Editing a nanobody against ribosomal protein bS6

Target, small ribosomal subunit protein bS6: MRHYEVMVILDPDLEERAVSPLIETFLAVVRNGGGKVEKVDTWGRRRLSYEINKKPEGIYSVIDINATPDVVKELDRQLNLNESVLRTKVLRPETH

Starting binder, a nanobody (VHH): EVQLVESGGGLVQAGGSLRLSCVASGITLWKGINAWYRQPPGNERDWVATILNDKPYYADSVKGRFTVSRDNAKNTLYLQMNSLEPEDTATYYCWDLKYVIWGQGTLVTVSS

Backbone model:
């Protein structure tokens, strides 16, 4: 078990009511693999300020988990297969 | 017209079984993320099970008792519910994430 931070950027055209169910779908991958979800921080639909008021890159969610590397690899794989997921980034904050 | 229609709910005694069906029209289920949710009386809608890229995933409260499946030829999503408990009492909803649609729901009541 290791601590990972997973950033997920979702399609900004995703209906607001679909955001939580989509995130929960991916959290199920973690839990069914024996991992634990420590925190989910979803910013919702966001458009950036004037200097960054270009097309916002999407709906941002940051997920803190404790899981095996294999579970995180599967989560990342599933995220990248979904057309509503624009970008993912997996970090290990405590490994520098 | 895009539509999801749930059926198979009813009254069942604790320990019993039910099989729910969700028939889709206007969309193809094998191309999306499909899930079952439930709303207990007076509570919020809770996730039950999902088929994601043909892999099933379950909430801890139903794991081992419920089985989600999809019949692509019949464009139908199923939820087999075994060893039902009174806490499983809820309206069960079929969900397709890609088209952001719910079914009308089917009521399951589990009596002790």
């Amino acid at each position: 078990m290791r601590h990972y931070e997973v950033m997920v950027i979702l399609d900004p055209d995703l209906e607001e009511r679909a955001v939580s169910p989509l995130i929960e779908t991916f959290l199920a991958v973690v839990r069914n693999g024996g991992g634990k979800v420590e925190k989910v921080d979803t910013w919702g639909r966001r458009r950036l300020s004037y200097e960054i008021n270009k097309k916002p890159e999407g709906i941002y969610s940051v997920i803190d988990i404790n899981a095996t590397p294999d579970v995180v690899k599967e989560l990342d794989r599933q995220l990248n297969l979904n057309e509503s997921v624009l970008r993912t980034k997996v970090l290990r904050p405590e490994t520098h | 017209e895009v539509q999801l229609v749930e059926s198979g709910g009813g009254l069942v005694q604790a320990g019993g079984s039910l099989r729910l069906s969700c028939v889709a029209s206007g969309i193809t289920l094998w191309k999306g993320i499909n899930a079952w949710y439930r709303q207990p009386p007076g509570n919020e809608r809770d996730w039950v099970a999902t088929i994601l890229n043909d892999k099933p995933y379950y909430a801890d409260s139903v794991k081992g008792r419920f089985t989600v499946s999809r019949d692509n030829a019949k464009n139908t999503l199923y939820l087999q519910m075994n060893s039902l408990e009174p806490e499983d009492t809820a309206t069960y909803y079929c969900w397709d994430l890609k088209y952001v649609i719910w079914g009308q729901g089917t009521l399951v009541t589990v009596s002790s």

The site considered here was largely helical. One stretch of the target supplied R17, A18, P21, L22, T25, F26, A28, V29, R31 and N32, and another supplied E74, Q78 and L81, with L14, N82 and S84 in nearby loops. Residues are numbered sequentially along each chain, without an antibody numbering scheme, and every edit was made to the binder.

All structures and binding effects were computed, and none was tested experimentally. The starting design, which had no reliable modelled pose, served as the first running best.

Trial 1. Adding L29S in CDR1 and L97F in CDR3 was predicted to make binding about the same. One leucine became small and polar and the other aromatic, but neither design settled into a definite pose, so there were no contacts to compare. The starting design was retained.

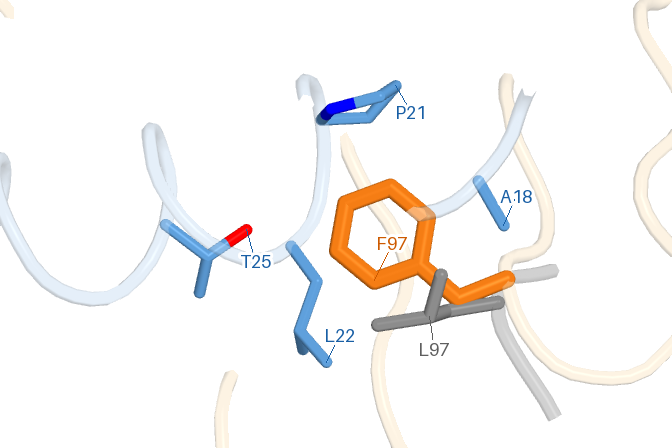
L97F near target A18, P21, L22 and T25, with the old side chain gray, the new one orange and target residues blue. In every panel, a dashed line is a polar contact in that particular model; the text counts only contacts that most of the models share.

Trial 2. The variant with N53Q and Y57N, both in CDR2, seemed in the model to bind less strongly than the running best. Lengthening one amide and replacing a ring with another amide left the pose unresolved, and no contacts explained the decline. Both edits were dropped.

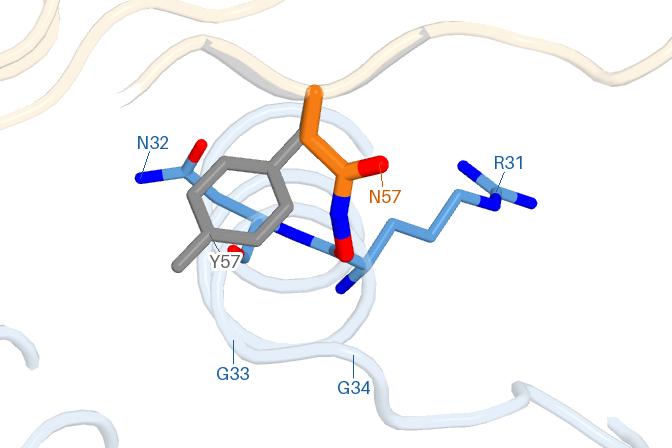
An overlay of Y57N near target R31, N32, G33 and G34.

Trial 3. For the Y57L variant, the interface was predicted to bind far better. A well-defined pose appeared, with binder L57 resting against target A28, V29 and N32. Leucine's compact, nonpolar side chain probably suited the small aliphatic groups of A28 and V29 better than a long phenol did. This variant became the running best.

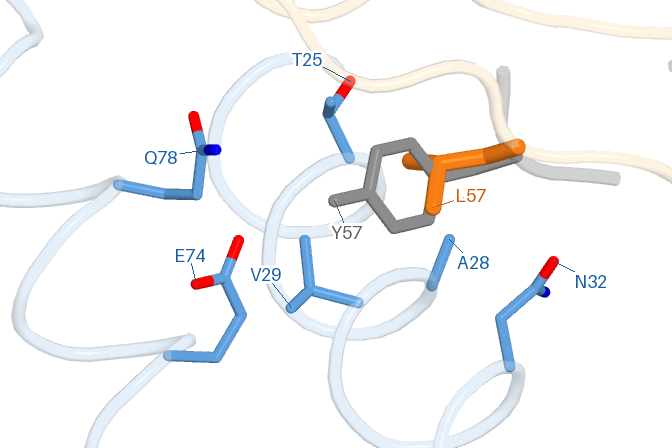
Y57L beside target A28, V29 and N32.

Trial 4. Adding W30S in CDR1 and K55L in CDR2 was expected to tighten binding. Binder position 30 had no lasting contact before or after. L55 lay against target V29, E74 and Q78 as lysine had, but gave up the salt bridge to E74. Elsewhere, binder V100 gained contact with target E15, while binder N53 left target L81 and binder D54 lost its hydrogen bond to Q78. Nonpolar packing may have outweighed the lost polar bonds, though neither edit was isolated. Both were carried forward.

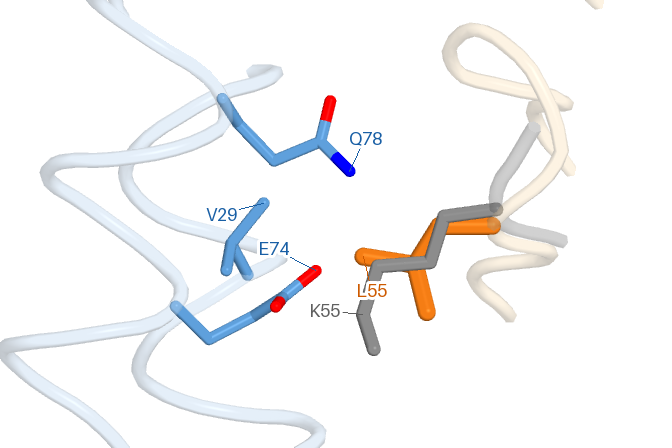
K55L among target V29, E74 and Q78.

Trial 5. The variant with L55K and L57Y appeared, by prediction, to bind far less strongly than the running best. Both leucines had touched target V29, and restoring the original residues left no dependable pose. This design differed from the start only by S30, so that serine was not enough to define an interface. The leucines stayed.

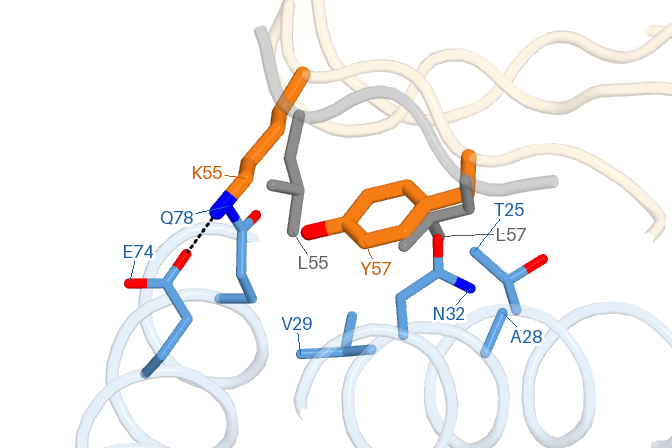
L57Y and L55K near target A28, V29, N32, E74 and Q78.

Trial 6. For the L97W variant, the modelled interface bound worse. Binder L97 had sat against target A18, P21 and L22. Tryptophan kept L22 but reached toward N82, E83 and S84, plausibly a poor exchange of nonpolar neighbours for polar ones. The edit was set aside.

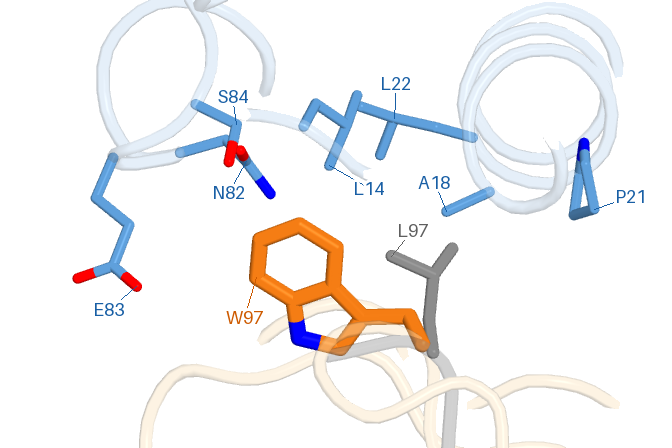
L97W with target A18, P21, L22, N82, E83 and S84.

Trial 7. Adding I33V in CDR1 with L55G and Y58I in CDR2 was predicted to weaken binding greatly. Binder I33 had touched target T25, L55 had covered V29, E74 and Q78, and the backbone of Y58 had hydrogen-bonded to N32. With all three side chains reduced, the pose became uncertain. The cause could not be assigned to one edit, and none was kept.

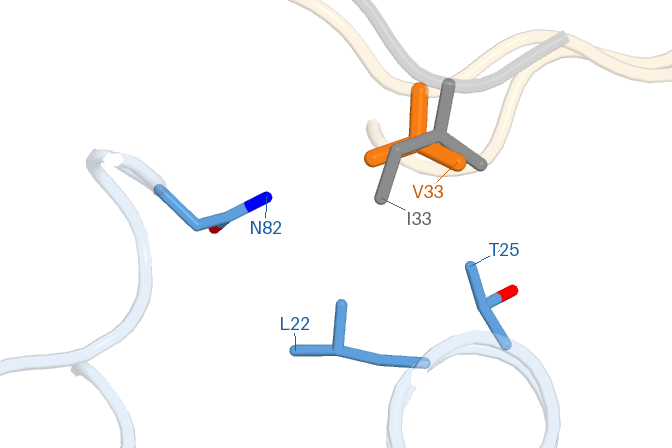
I33V near target L22, T25 and N82.

Trial 8. The variant with L97W, Y99H and V100W, all in CDR3, seemed in the model to bind more strongly than the running best. Binder W97 now lay against target L14, A18 and L22 and hydrogen-bonded to the backbone of A18, as an indole NH can. W100 kept valine's contacts with R17 and A18 and exchanged E15 for P21, whose ring offers a good surface for an aromatic. Position 99 stayed clear of steady contact. Since L97W alone had fared worse, the accompanying edits probably helped seat it differently. All three entered the running best.

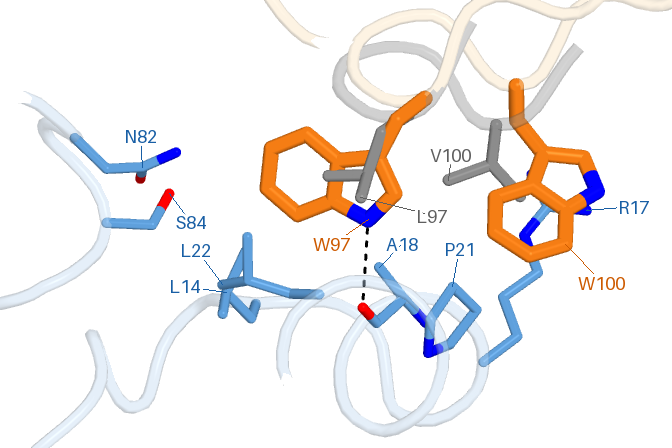
L97W and V100W beside target L14, R17, A18, P21 and L22.

Trial 9. For the variant with L55I, L57T and W100E, predicted binding was far worse. The packing around target V29 and P21 gave way to an unresolved pose. Branching close to the backbone at 55 and 57, or a carboxylate replacing the ring at 100, could each have contributed. The edits were discarded.

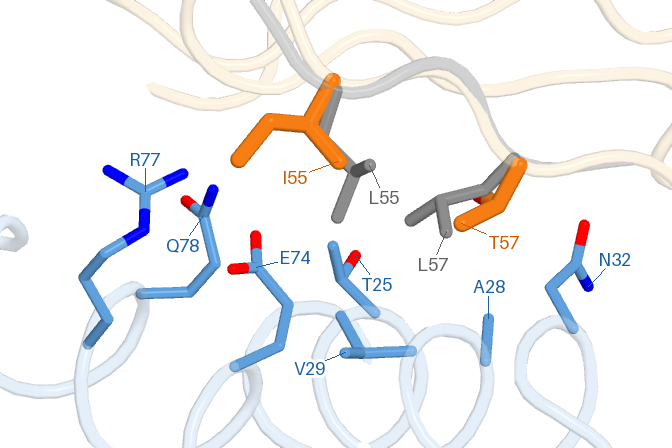
An overlay of L57T and L55I near target A28, V29, N32, E74 and Q78.

Trial 10. Adding L57Y alone was expected to make binding much weaker. Leucine's fit against target A28, V29 and N32 was lost along with any reliable pose, even with both CDR3 tryptophans present. This mirrored trial 3, and L57 stayed.

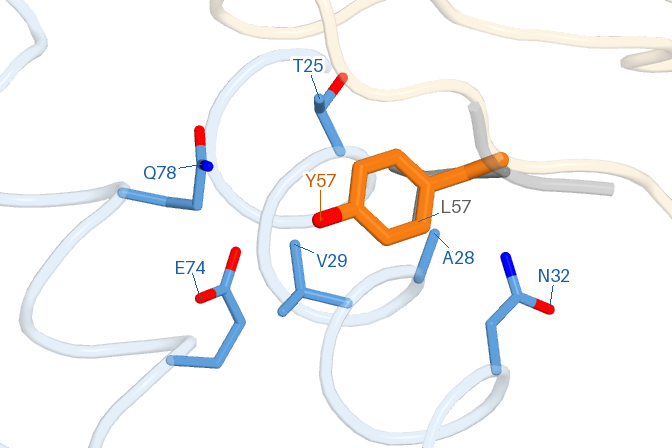
L57Y beside target T25, A28, V29 and N32.

Trial 11. The variant with L52Y, L55N and L57F, all in CDR2, appeared in the model to bind far less strongly than the running best. The binder adopted a different pose. Its L52 had contacted target T25, F26 and Q78, whereas Y52 met V29 and N32 and hydrogen-bonded to E74. N55 traded leucine's packing for a hydrogen bond to N32, and F57 touched A28 and N32 but missed V29. The new polar bonds apparently could not replace the leucine cluster, which was retained.

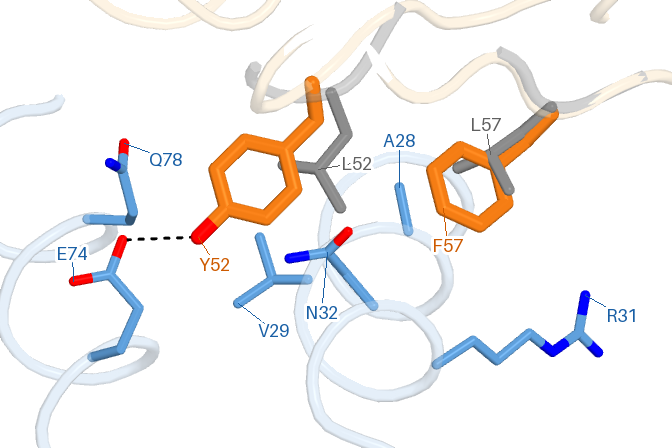
An overlay of L52Y and L57F with target A28, V29, N32, E74 and Q78.

Trial 12. For the variant with I33V and L55M, the interface was computed to bind worse. Binder M55 kept leucine's neighbours, target V29, E74 and Q78. The shorter V33 only grazed L22, T25 and N82, where isoleucine had rested against T25. Looser packing there or methionine's flexibility might explain the loss. Neither edit was kept.

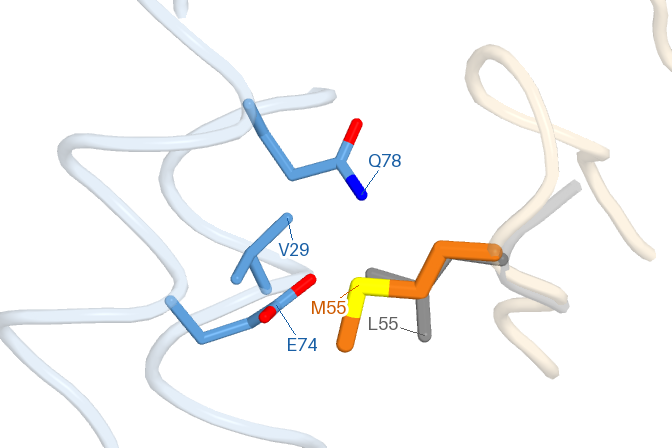
L55M among target V29, E74 and Q78.

Trial 13. Adding L57Y and W100V was predicted to weaken binding sharply. This time binder Y57 did reach target A28, V29 and N32, but binder L55 lost V29, E74 and Q78, suggesting that the larger ring displaced its neighbour. V100 touched E15 and A18, leaving R17 and P21. The running best was unchanged.

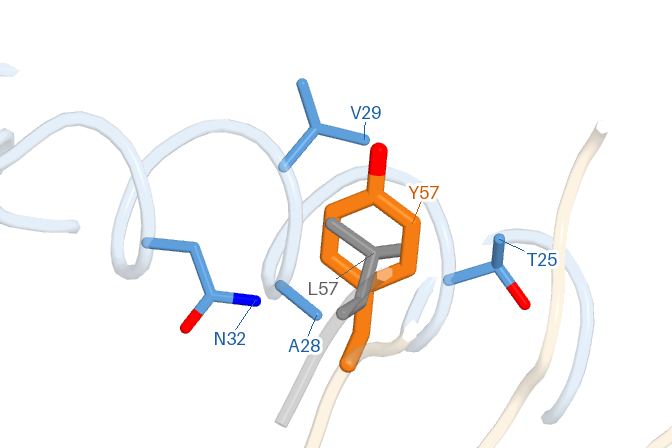
L57Y against target T25, A28, V29 and N32.

Trial 14. The variant with L55K and W97L seemed, by prediction, to bind far less strongly than the running best. Binder K55 kept target V29 and formed a salt bridge with E74, but lost Q78. L97 touched P21 and L22, giving up L14, A18 and the hydrogen bond. Binder N53 gained a hydrogen bond to the backbone of Q78, yet the added polar bonds apparently fell short of compensating. Both edits were dropped.

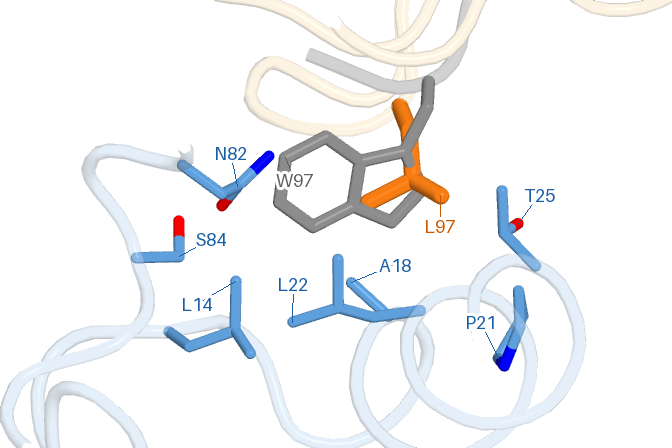
W97L with target L14, A18, P21 and L22.

Trial 15. For the variant with L55M, Y58K and W97S, the modelled interface bound far worse. Binder M55 preserved leucine's contacts, and K58 kept the hydrogen bond to target N32, which used the binder's backbone. S97, however, made no lasting contact. Uncovering target L14, A18 and L22 was the likeliest cost, though it was not isolated. None of the edits was adopted.

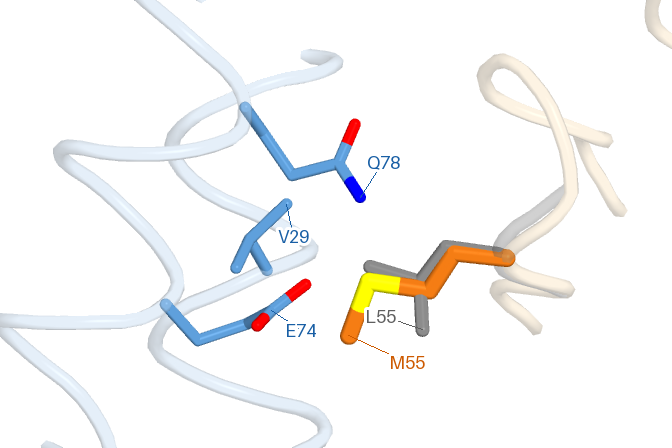
L55M beside target V29, E74 and Q78.

Trial 16. Adding L55G was expected to make binding far weaker. Glycine left no side chain to meet target V29, E74 and Q78, and no clear pose remained. Lost packing and a more flexible loop were both plausible causes. This edit alone was enough to reproduce the kind of loss seen in trial 7, and L55 stayed.

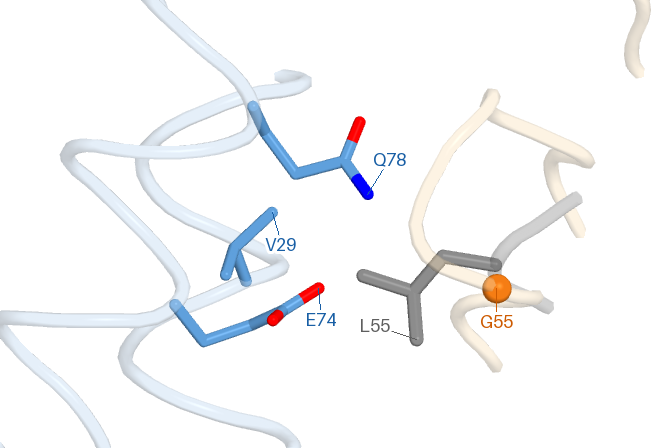
An overlay of L55G near target V29, E74 and Q78.

Trial 17. The variant with L57I and Y58F appeared in the model to bind far less strongly than the running best. Binder I57 kept target A28 but lost V29 and N32, F58 lost the backbone hydrogen bond, and L55 slipped off E74. Although both edits were chemically conservative, isoleucine's different branching may have shifted the loop. Neither was carried forward.

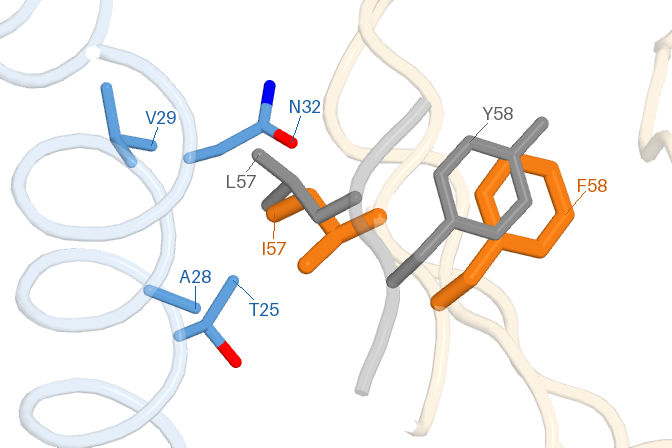
L57I and Y58F near target T25, A28, V29 and N32.

Trial 18. For the variant with L52S and L57R, predicted binding was far worse, with no trustworthy pose. Serine was probably too small to cover target T25, F26 and Q78, while arginine brought length and charge to the position facing A28 and V29. Their effects could not be separated, and both were discarded.

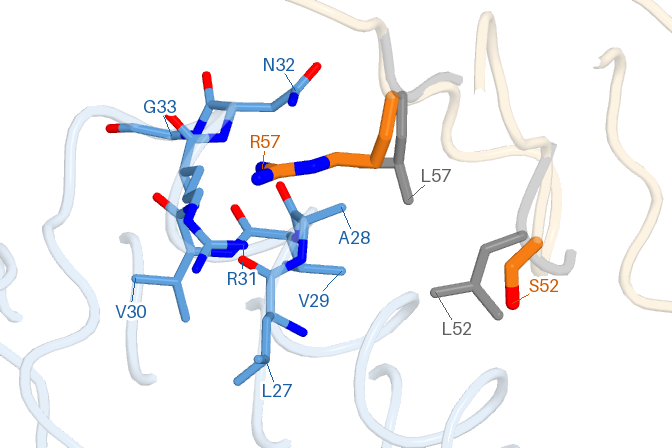
An overlay of L57R and L52S near target A28, V29, R31 and N32.

Trial 19. Adding Y58V, W97D and W100Q was predicted to weaken binding greatly. Binder V58 preserved the backbone hydrogen bond to target N32. D97 only brushed L22, and Q100 kept A18 but lost R17 and P21. Smaller polar groups seemed poor substitutes for broad rings on this mostly nonpolar patch. The running best stood.

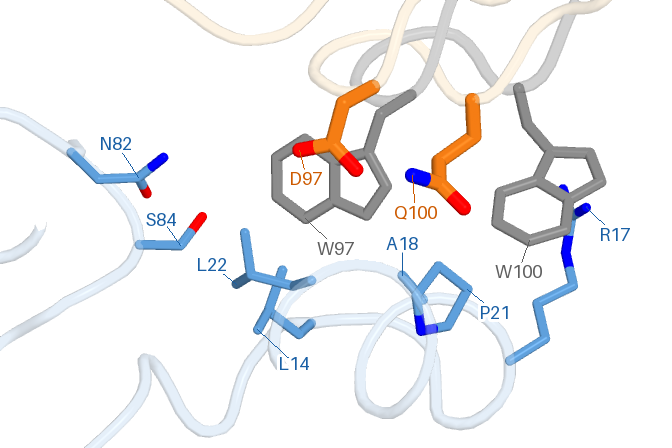
W97D and W100Q with target L14, R17, A18, P21 and L22.

The best design overall came from trial 8 and carried W30S, K55L, Y57L, L97W, Y99H and V100W. It had a confidently modelled interface and was predicted to bind far better than the start.

Final sequence: EVQLVESGGGLVQAGGSLRLSCVASGITLSKGINAWYRQPPGNERDWVATILNDLPLYADSVKGRFTVSRDNAKNTLYLQMNSLEPEDTATYYCWDWKHWIWGQGTLVTVSS

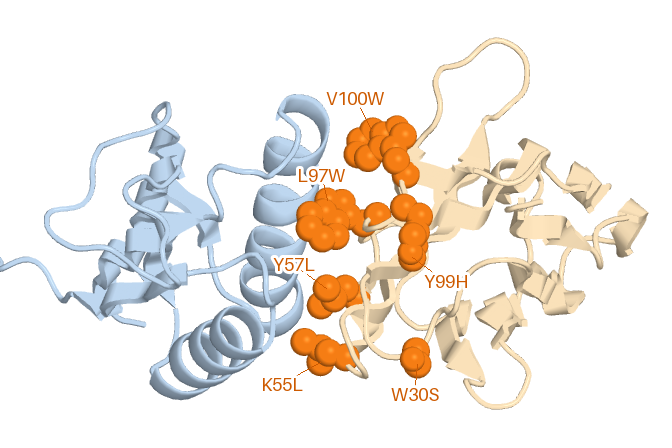
The final complex, with the target pale blue, the binder pale orange and side chains that differ from the start shown as orange spheres.

Against this target, the predictions favored nonpolar packing on two patches. In CDR2, binder L52, L55 and L57 covered the surface around target T25, F26, A28, V29 and Q78, with I33 from CDR1 also meeting T25. Single edits gave the clearest support for leucine over tyrosine at 57 and over glycine at 55, while the evidence at 33 and 52 came only from combinations. In CDR3, the predictions favored W97 and W100 over the patch containing target L14, R17, A18, P21 and L22, introduced together with H99, which made no steady contact.

Polar contacts completed the interface. Binder N53 hydrogen-bonded to target Q78 and touched L81, the backbone at binder 58 bonded to target N32, and framework K63 bonded to the backbone of N32. The predictions favored keeping this arrangement and avoiding aromatic, polar or beta-branched residues at 57, glycine at 55, and small or polar replacements for the tryptophans. They also gave no support to trading L55 for a salt bridge with target E74.